A binder to this site on a bacterial BrnT family toxin had to accommodate charged and oily groups at close quarters. On the target's helical face, R85, H86 and H89 lay among the nonpolar P82, F88 and I92, while a strand carrying P54 and I55 ran into a loop bearing R56 and R57. Covering such a surface displaces water from polar groups, which then need new partners.

Target sequence: MRVTRNEAKNTANQKKHGVSFEDAQELLLSDGLHLVIFDEEHSLDEDRFISIGPIRRGLVLVVWTERDAERVRIISARWATPTERHIFHAHIGSQK

Starting nanobody (VHH), numbered sequentially rather than by an antibody scheme: EVQLVESGGGLVQAGGSLRLSCVASGIDLGDYEIAWYRQPPGNERDWVATIHAEETYYADSVKGRFTVSRDNAKNTLYLQMNSLEPEDTATYYCWDIYHQIWGQGTLVTVSS

Predicted starting complex, target first:
């Protein structure tokens, strides 16, 4: 799987949120349990997904799209909010 | 090898208090987000509370009654449970979010 990203957006995202697209890639390439949500409302032209899960530095939310079976593109990344942490933990609690 | 071991469970009357411990080995607890979960008899696990760095978060059902704290010197996480209710009856687990490691659990029974 290849992860693509816009470096100007990566810089802006890092300034705004304190999370780099390198951090986001750590989540997307991990084998651990995380929550993946299909963002139906924003998936008109391309499939858009939201991942919530852990990296070494904390719990992140990553917005990404699927180009094809081999390629995904990071749109944005940020630290999870308290509500999103609750959703993630509820999801994990329902797993076996 | 990362291990988490819970203790401090037992039988307590409604309105009572109990403190649970989670002792870690193989990691420094202060470096990771660790959560308390509970599994009521015959039900799924419910999230209870989380600590990350110096920030704590609580489920609505326990907010104001339960407190998470950490003792880095003992590499131990605590869950102080006050004003216990029969609905708090469950096996309590600690969980390392990054390594995704569960402890064995400690049973808390709250009698009315």
């Amino acid at each position: 799987m290849r992860v693509t990203r816009n470096e100007a957006k990566n810089t802006a995202n890092q300034k705004k949120h304190g999370v780099s697209f390198e951090d986001a890639q750590e989540l997307l390439l991990s084998d651990g349990l995380h929550l993946v949500i299909f963002d139906e409302e924003h998936s008109l032209d391309e499939d858009r997904f939201i991942s919530i899960g852990p990296i070494r530095r904390g719990l992140v939310l990553v917005v990404w799209t699927e180009r094809d079976a081999e390629r995904v593109r990071i749109i944005s990344a940020r630290w999870a909010t308290p509500t999103e942490r609750h959703i993630f933990h509820a999801h994990i609690g329902s797993q076996k | 090898e990362v291990q988490l071991v819970e203790s401090g469970g037992g039988l307590v009357q409604a309105g009572g208090s109990l403190r649970l411990s989670c002792v870690a080995s193989g990691i420094d607890l202060g470096d990771y987000e660790i959560a308390w979960y509970r599994q009521p008899p015959g039900n799924e696990r419910d999230w209870v509370a989380t600590i990350h760095a110096e920030e704590t978060y609580y489920a609505d059902s326990v907010k104001g009654r339960f407190t998470v704290s950490r003792d880095n010197a003992k590499n131990t996480l605590y869950l102080q449970m006050n004003s216990l209710e029969p609905e708090d009856t469950a096996t309590y687990y600690c969980w390392d979010i990054y390594h995704q490691i569960w402890g064995q659990g400690t049973l808390v029974t709250v009698s009315s």

All structures and effects on binding here were a model's informed guesses, not measurements. Initially, the binder's framework residues Y37 and W47 lay against target H89, its CDR3 spanned the strand and helix, and its CDR1 reached both R56 and R85 of the target. Each design was compared with the template, meaning the best sequence up to that point.

Incorporating E33D+T50D was predicted to boost affinity greatly. In CDR1, the shortened D33 gave up the salt bridge to target R85. In CDR2, D50 formed one instead, while retaining threonine's hydrogen bond to target H89. A single carboxylate serving both residues plausibly suited this helix, although the swaps were not separated. This design became the template.

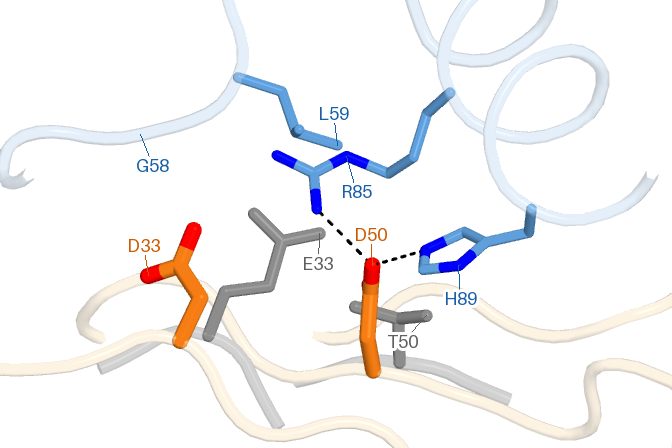
E33D+T50D near target G58, L59, R85 and H89, with old side chains gray, new ones orange and target residues blue. Dashes in these pictures mark polar contacts in a single prediction; some don't hold up in repeat predictions, and the text doesn't count them.

Per the model, D31N+Y98S probably lowered affinity sharply. No reliable binding geometry emerged. Binder D31 had only grazed target R56, whereas Y98 in CDR3 had hydrogen-bonded to target E26 and rested against I55 and R56, so losing the ring seemed the likelier cause.

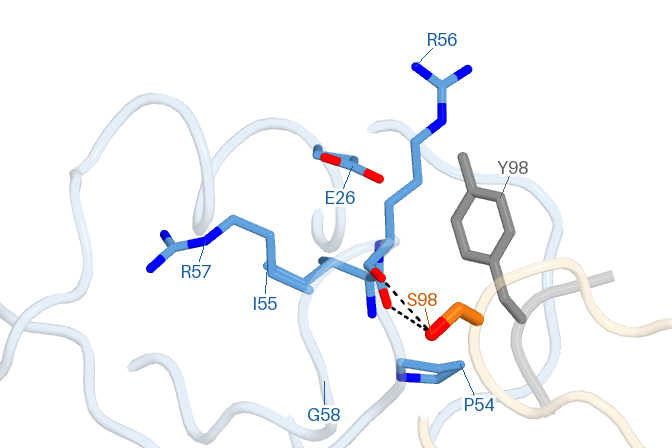
Y98S with target E26, P54, I55, R56, R57 and G58.

Predicted affinity following D50S+Y98F turned out far lower. The model again could not place the binder with confidence. Serine lacked the charge that had paired with target R85, and phenylalanine lacked the hydroxyl for target E26; either loss could have been responsible.

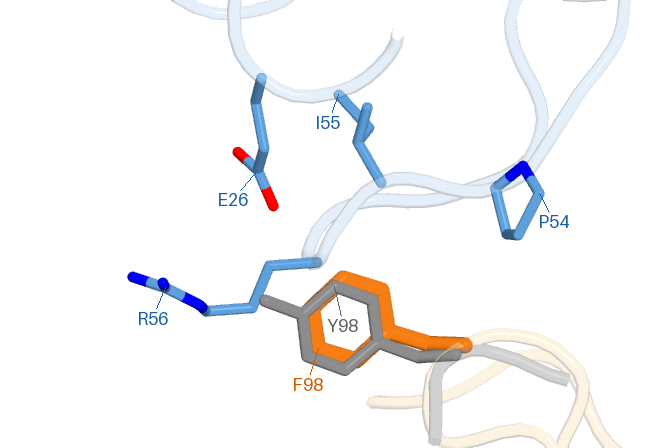
Y98F with target E26, P54, I55 and R56.

Taken alone, the A59T+Q100T design was expected to bind much less tightly than the template. In CDR2, T59 merely brushed target H86. In CDR3, Q100 had lain against target G32 and L33 and hydrogen-bonded to the L33 backbone. Threonine kept only the packing against L33, perhaps being too short for the bond.

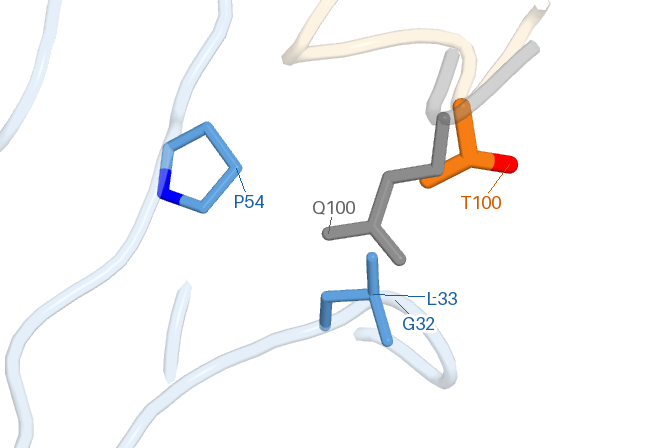
Q100T with target G32, L33 and P54.

Between the template and Y32G+Y58F, neither was clearly the better predicted binder. Glycine erased Y32's packing and hydrogen bond with target R56, while binder F58 gained a backbone hydrogen bond to target H86. Either the R56 contact mattered little or the changes offset each other. The template was retained.

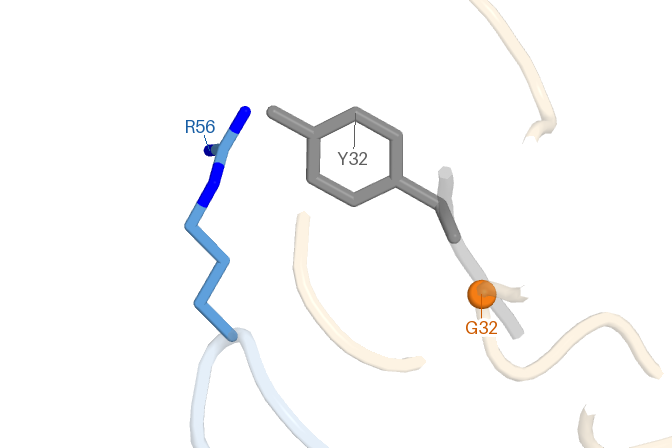
Y32G with target R56.

Introducing Y32D+D33E reduced the computed affinity. This was despite two new salt bridges, from D32 to target R56 and from E33 to target R85. The tyrosine's packing was gone, as was binder D50's packing against R85, and the added ion pairs may not have repaid the cost of shedding water.

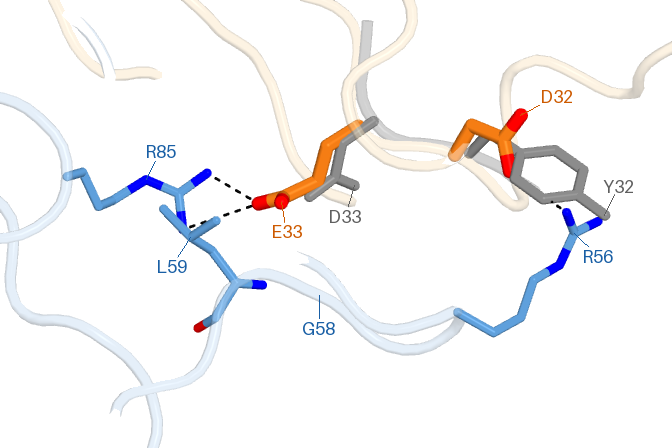
Y32D+D33E with target R56, G58, L59 and R85.

According to the model, I97V+H99R probably raised affinity. The smaller V97 in CDR3 stayed against target P54 and F88 but left H89, and R99 found no stable partner. Framework R45 gained a backbone hydrogen bond with target G93, while binder D50 lost contact with H89. The contacts offered no clear explanation, but both swaps were carried forward.

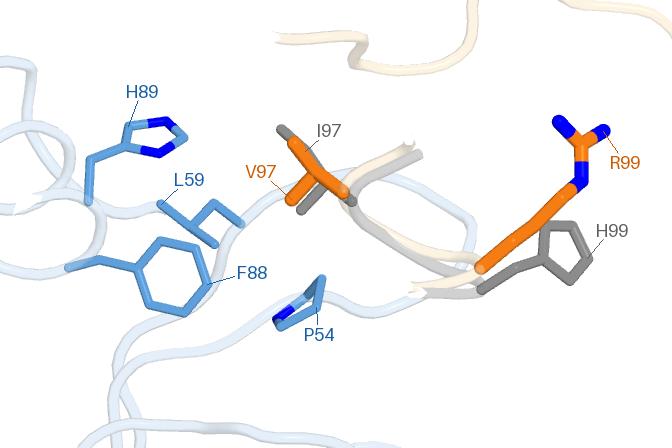
I97V+H99R with target P54, L59, F88 and H89.

Modelled affinity after D31E+V97Y was much lower. Binder E31 formed a salt bridge with target R56, and Y97 extended its packing to target L59 and H89 and hydrogen-bonded to R85 and H89. However, binder D33 lost a salt bridge to R85 that it had formed in the current template. The bulky ring may have disturbed its neighbours.

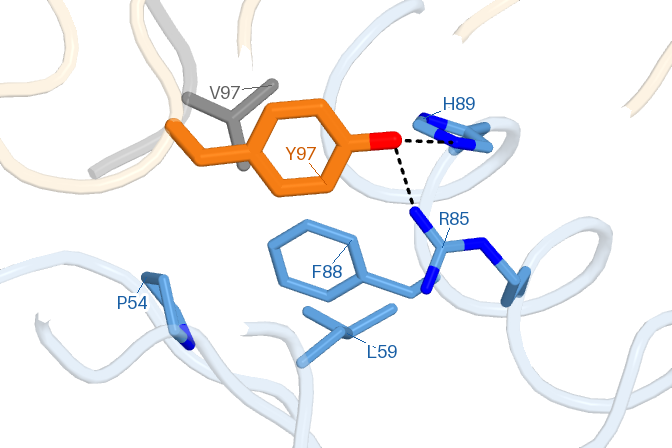
V97Y with target P54, L59, R85, F88 and H89.

The A35R+Y98S design was predicted to bind far more weakly than the template. No dependable complex was obtained. Serine again removed the tyrosine that had met target E26 and the strand, while arginine put a large cation where binder A35 had just skimmed target H89. Both were plausible liabilities.

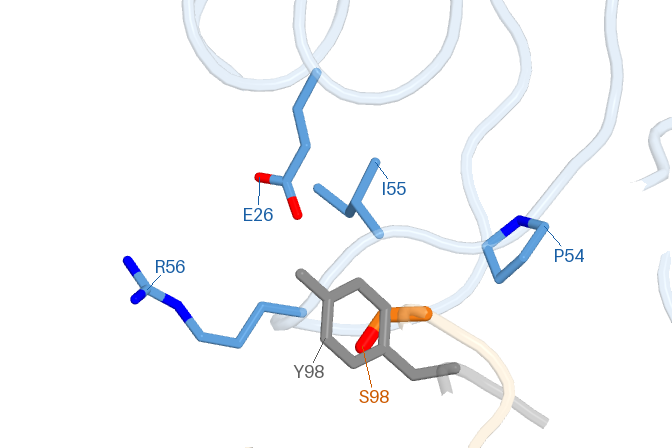
Y98S with target E26, P54, I55 and R56.

Of the template and A53R+Y57W, the better predicted binder was the new design. Within CDR2, R53 hydrogen-bonded to the backbone of target R57, where alanine had made no lasting contact. Binder W57 covered target P82 as well as R85, as might suit a broader ring, and D50 regained its hydrogen bond to target H89. This became the template.

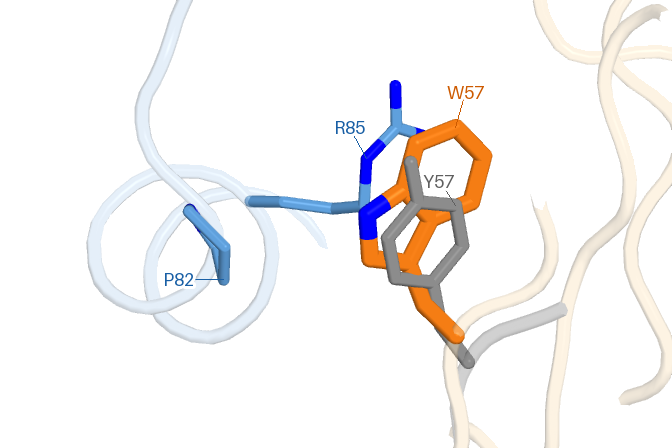
Y57W with target P82 and R85.

Incorporating R53I+Y98R was expected to reduce affinity substantially. Isoleucine could not donate the hydrogen bond to the backbone of target R57. Binder R98 formed a salt bridge with target E26 and still lay along the strand, but its charge sat close to target R56, where repulsion may have outweighed the benefit.

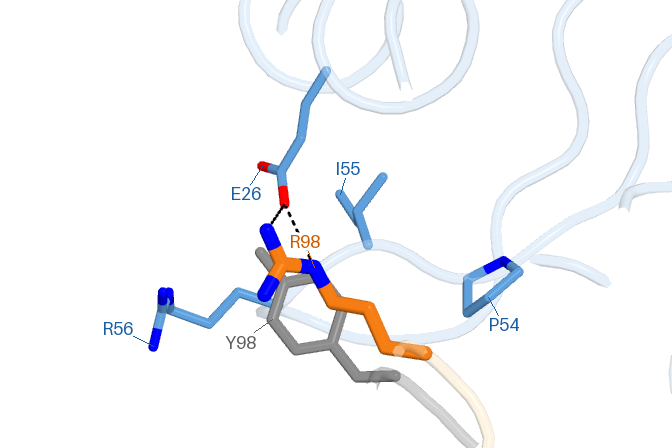
Y98R with target E26, P54, I55 and R56.

In the model, D28I+D50T probably weakened binding considerably. Binder position 28 made no steady contact in either form. T50 kept the hydrogen bond to target H89 but lost the packing and salt bridge with R85, suggesting that a neutral hydroxyl did only part of the aspartate's work.

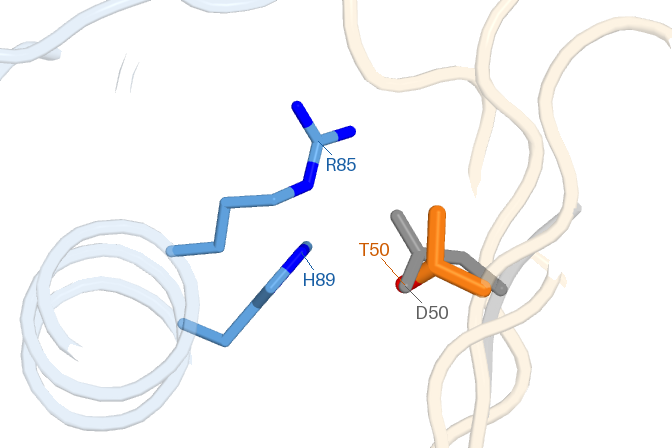
D50T with target R85 and H89.

Computed affinity following R53E+W57Y came out lower. Binder Y57 still reached target P82 and R85, but E53 had no steady partner. Framework R45 and W47 also lost hydrogen bonds to target G93 and H89, respectively. The local contacts pointed more to the missing arginine than to the smaller ring.

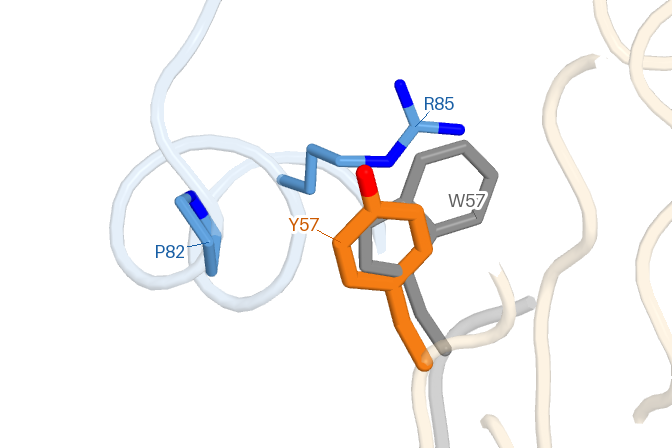
W57Y with target P82 and R85.

Considered as a pair, D33T+R53G was likely, by the model, to bind much less tightly than the template. Neutral T33 lost the salt bridge to target R85, and G53 lost the bond to the backbone of target R57. Binder H52 took up a bond to that backbone, apparently without making up the deficit.

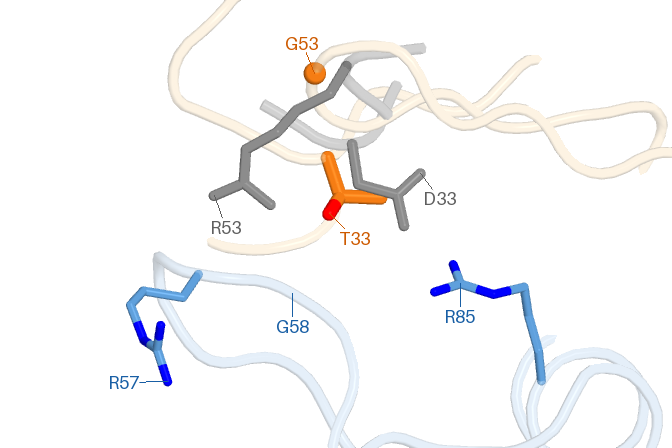
D33T+R53G with target R57, G58 and R85.

Between the template and Y32N+Y98D, the prediction strongly favored the template. Binder N32 left target R56, and D98 only grazed target P54 and I55, with no bond to E26. Since removing Y32 had been tolerated in an earlier pairing, position 98 was the likelier source of the loss.

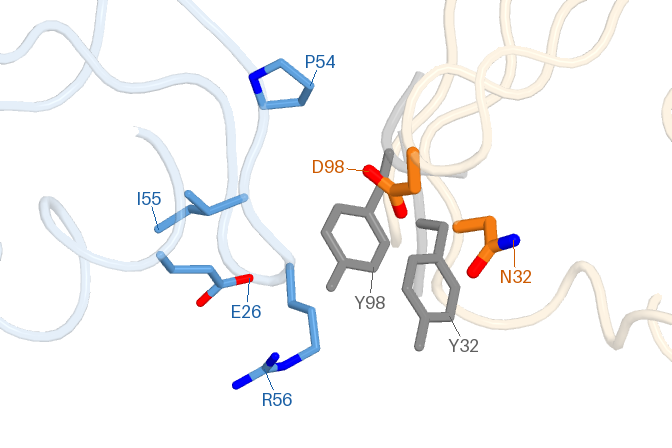
Y32N+Y98D with target E26, P54, I55 and R56.

Introducing D50N+R53I was predicted to reduce affinity. Asparagine resembled aspartate in shape but lacked its charge, and it lost target R85 while scarcely reaching H89. Binder D33 also lost its bridge to R85, and I53 had no stable contact. A new salt bridge between binder D31 and target R56 did not appear to compensate.

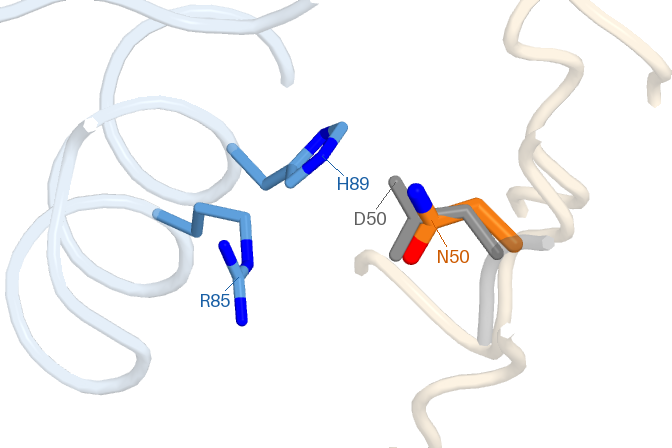
D50N with target R85 and H89.

Per the model, Y32D+V97L probably lowered affinity. This time D32 made only glancing contact with target R56. Leucine added target H89 to valine's contacts, but the neighbouring Y98 lost its hydrogen bond to target E26, and binder R99 approached the like-charged R56. A small shift of CDR3 may have been responsible.

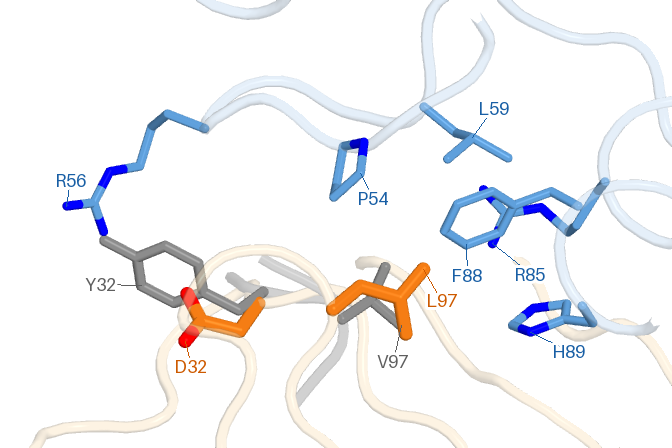
Y32D+V97L with target P54, R56, L59, R85, F88 and H89.

The best design overall carried E33D+T50D+A53R+Y57W+I97V+H99R. It had a confidently modelled interface and was predicted to bind far better than the starting nanobody.

Final sequence: EVQLVESGGGLVQAGGSLRLSCVASGIDLGDYDIAWYRQPPGNERDWVADIHREETWYADSVKGRFTVSRDNAKNTLYLQMNSLEPEDTATYYCWDVYRQIWGQGTLVTVSS

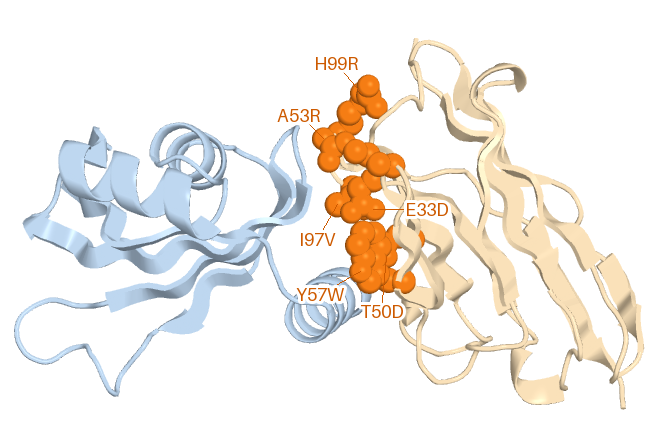
The final complex, with the target pale blue, the binder pale orange and side chains that differ from the start as orange spheres.

Because swaps always came in pairs, the preferences at single positions remained inferences. The predictions favored short carboxylates at binder positions 50 and 33, facing target R85, with D50 also bonding to H89. They favored tyrosine at 98, whose ring could lie on target I55 and R56 while its hydroxyl met E26; every design that replaced it fared much worse. They also favored a compact nonpolar residue at 97 against target P54 and F88, a long hydrogen-bond donor at 53 for the backbone of target R57, an aromatic ring at 57 over target P82 and R85, and glutamine at 100 for the backbone of target L33. Binder Y37, W47 and W95 covered the helix but were never varied, and Y32 appeared less essential.

The predictions argued against neutralizing position 50, enlarging 97, shortening 100, or placing charge at 98. Designs that added a salt bridge from CDR1 to target R56 also fared worse, so the model gave no reason to pursue that arginine at the expense of the contacts around R85 and E26.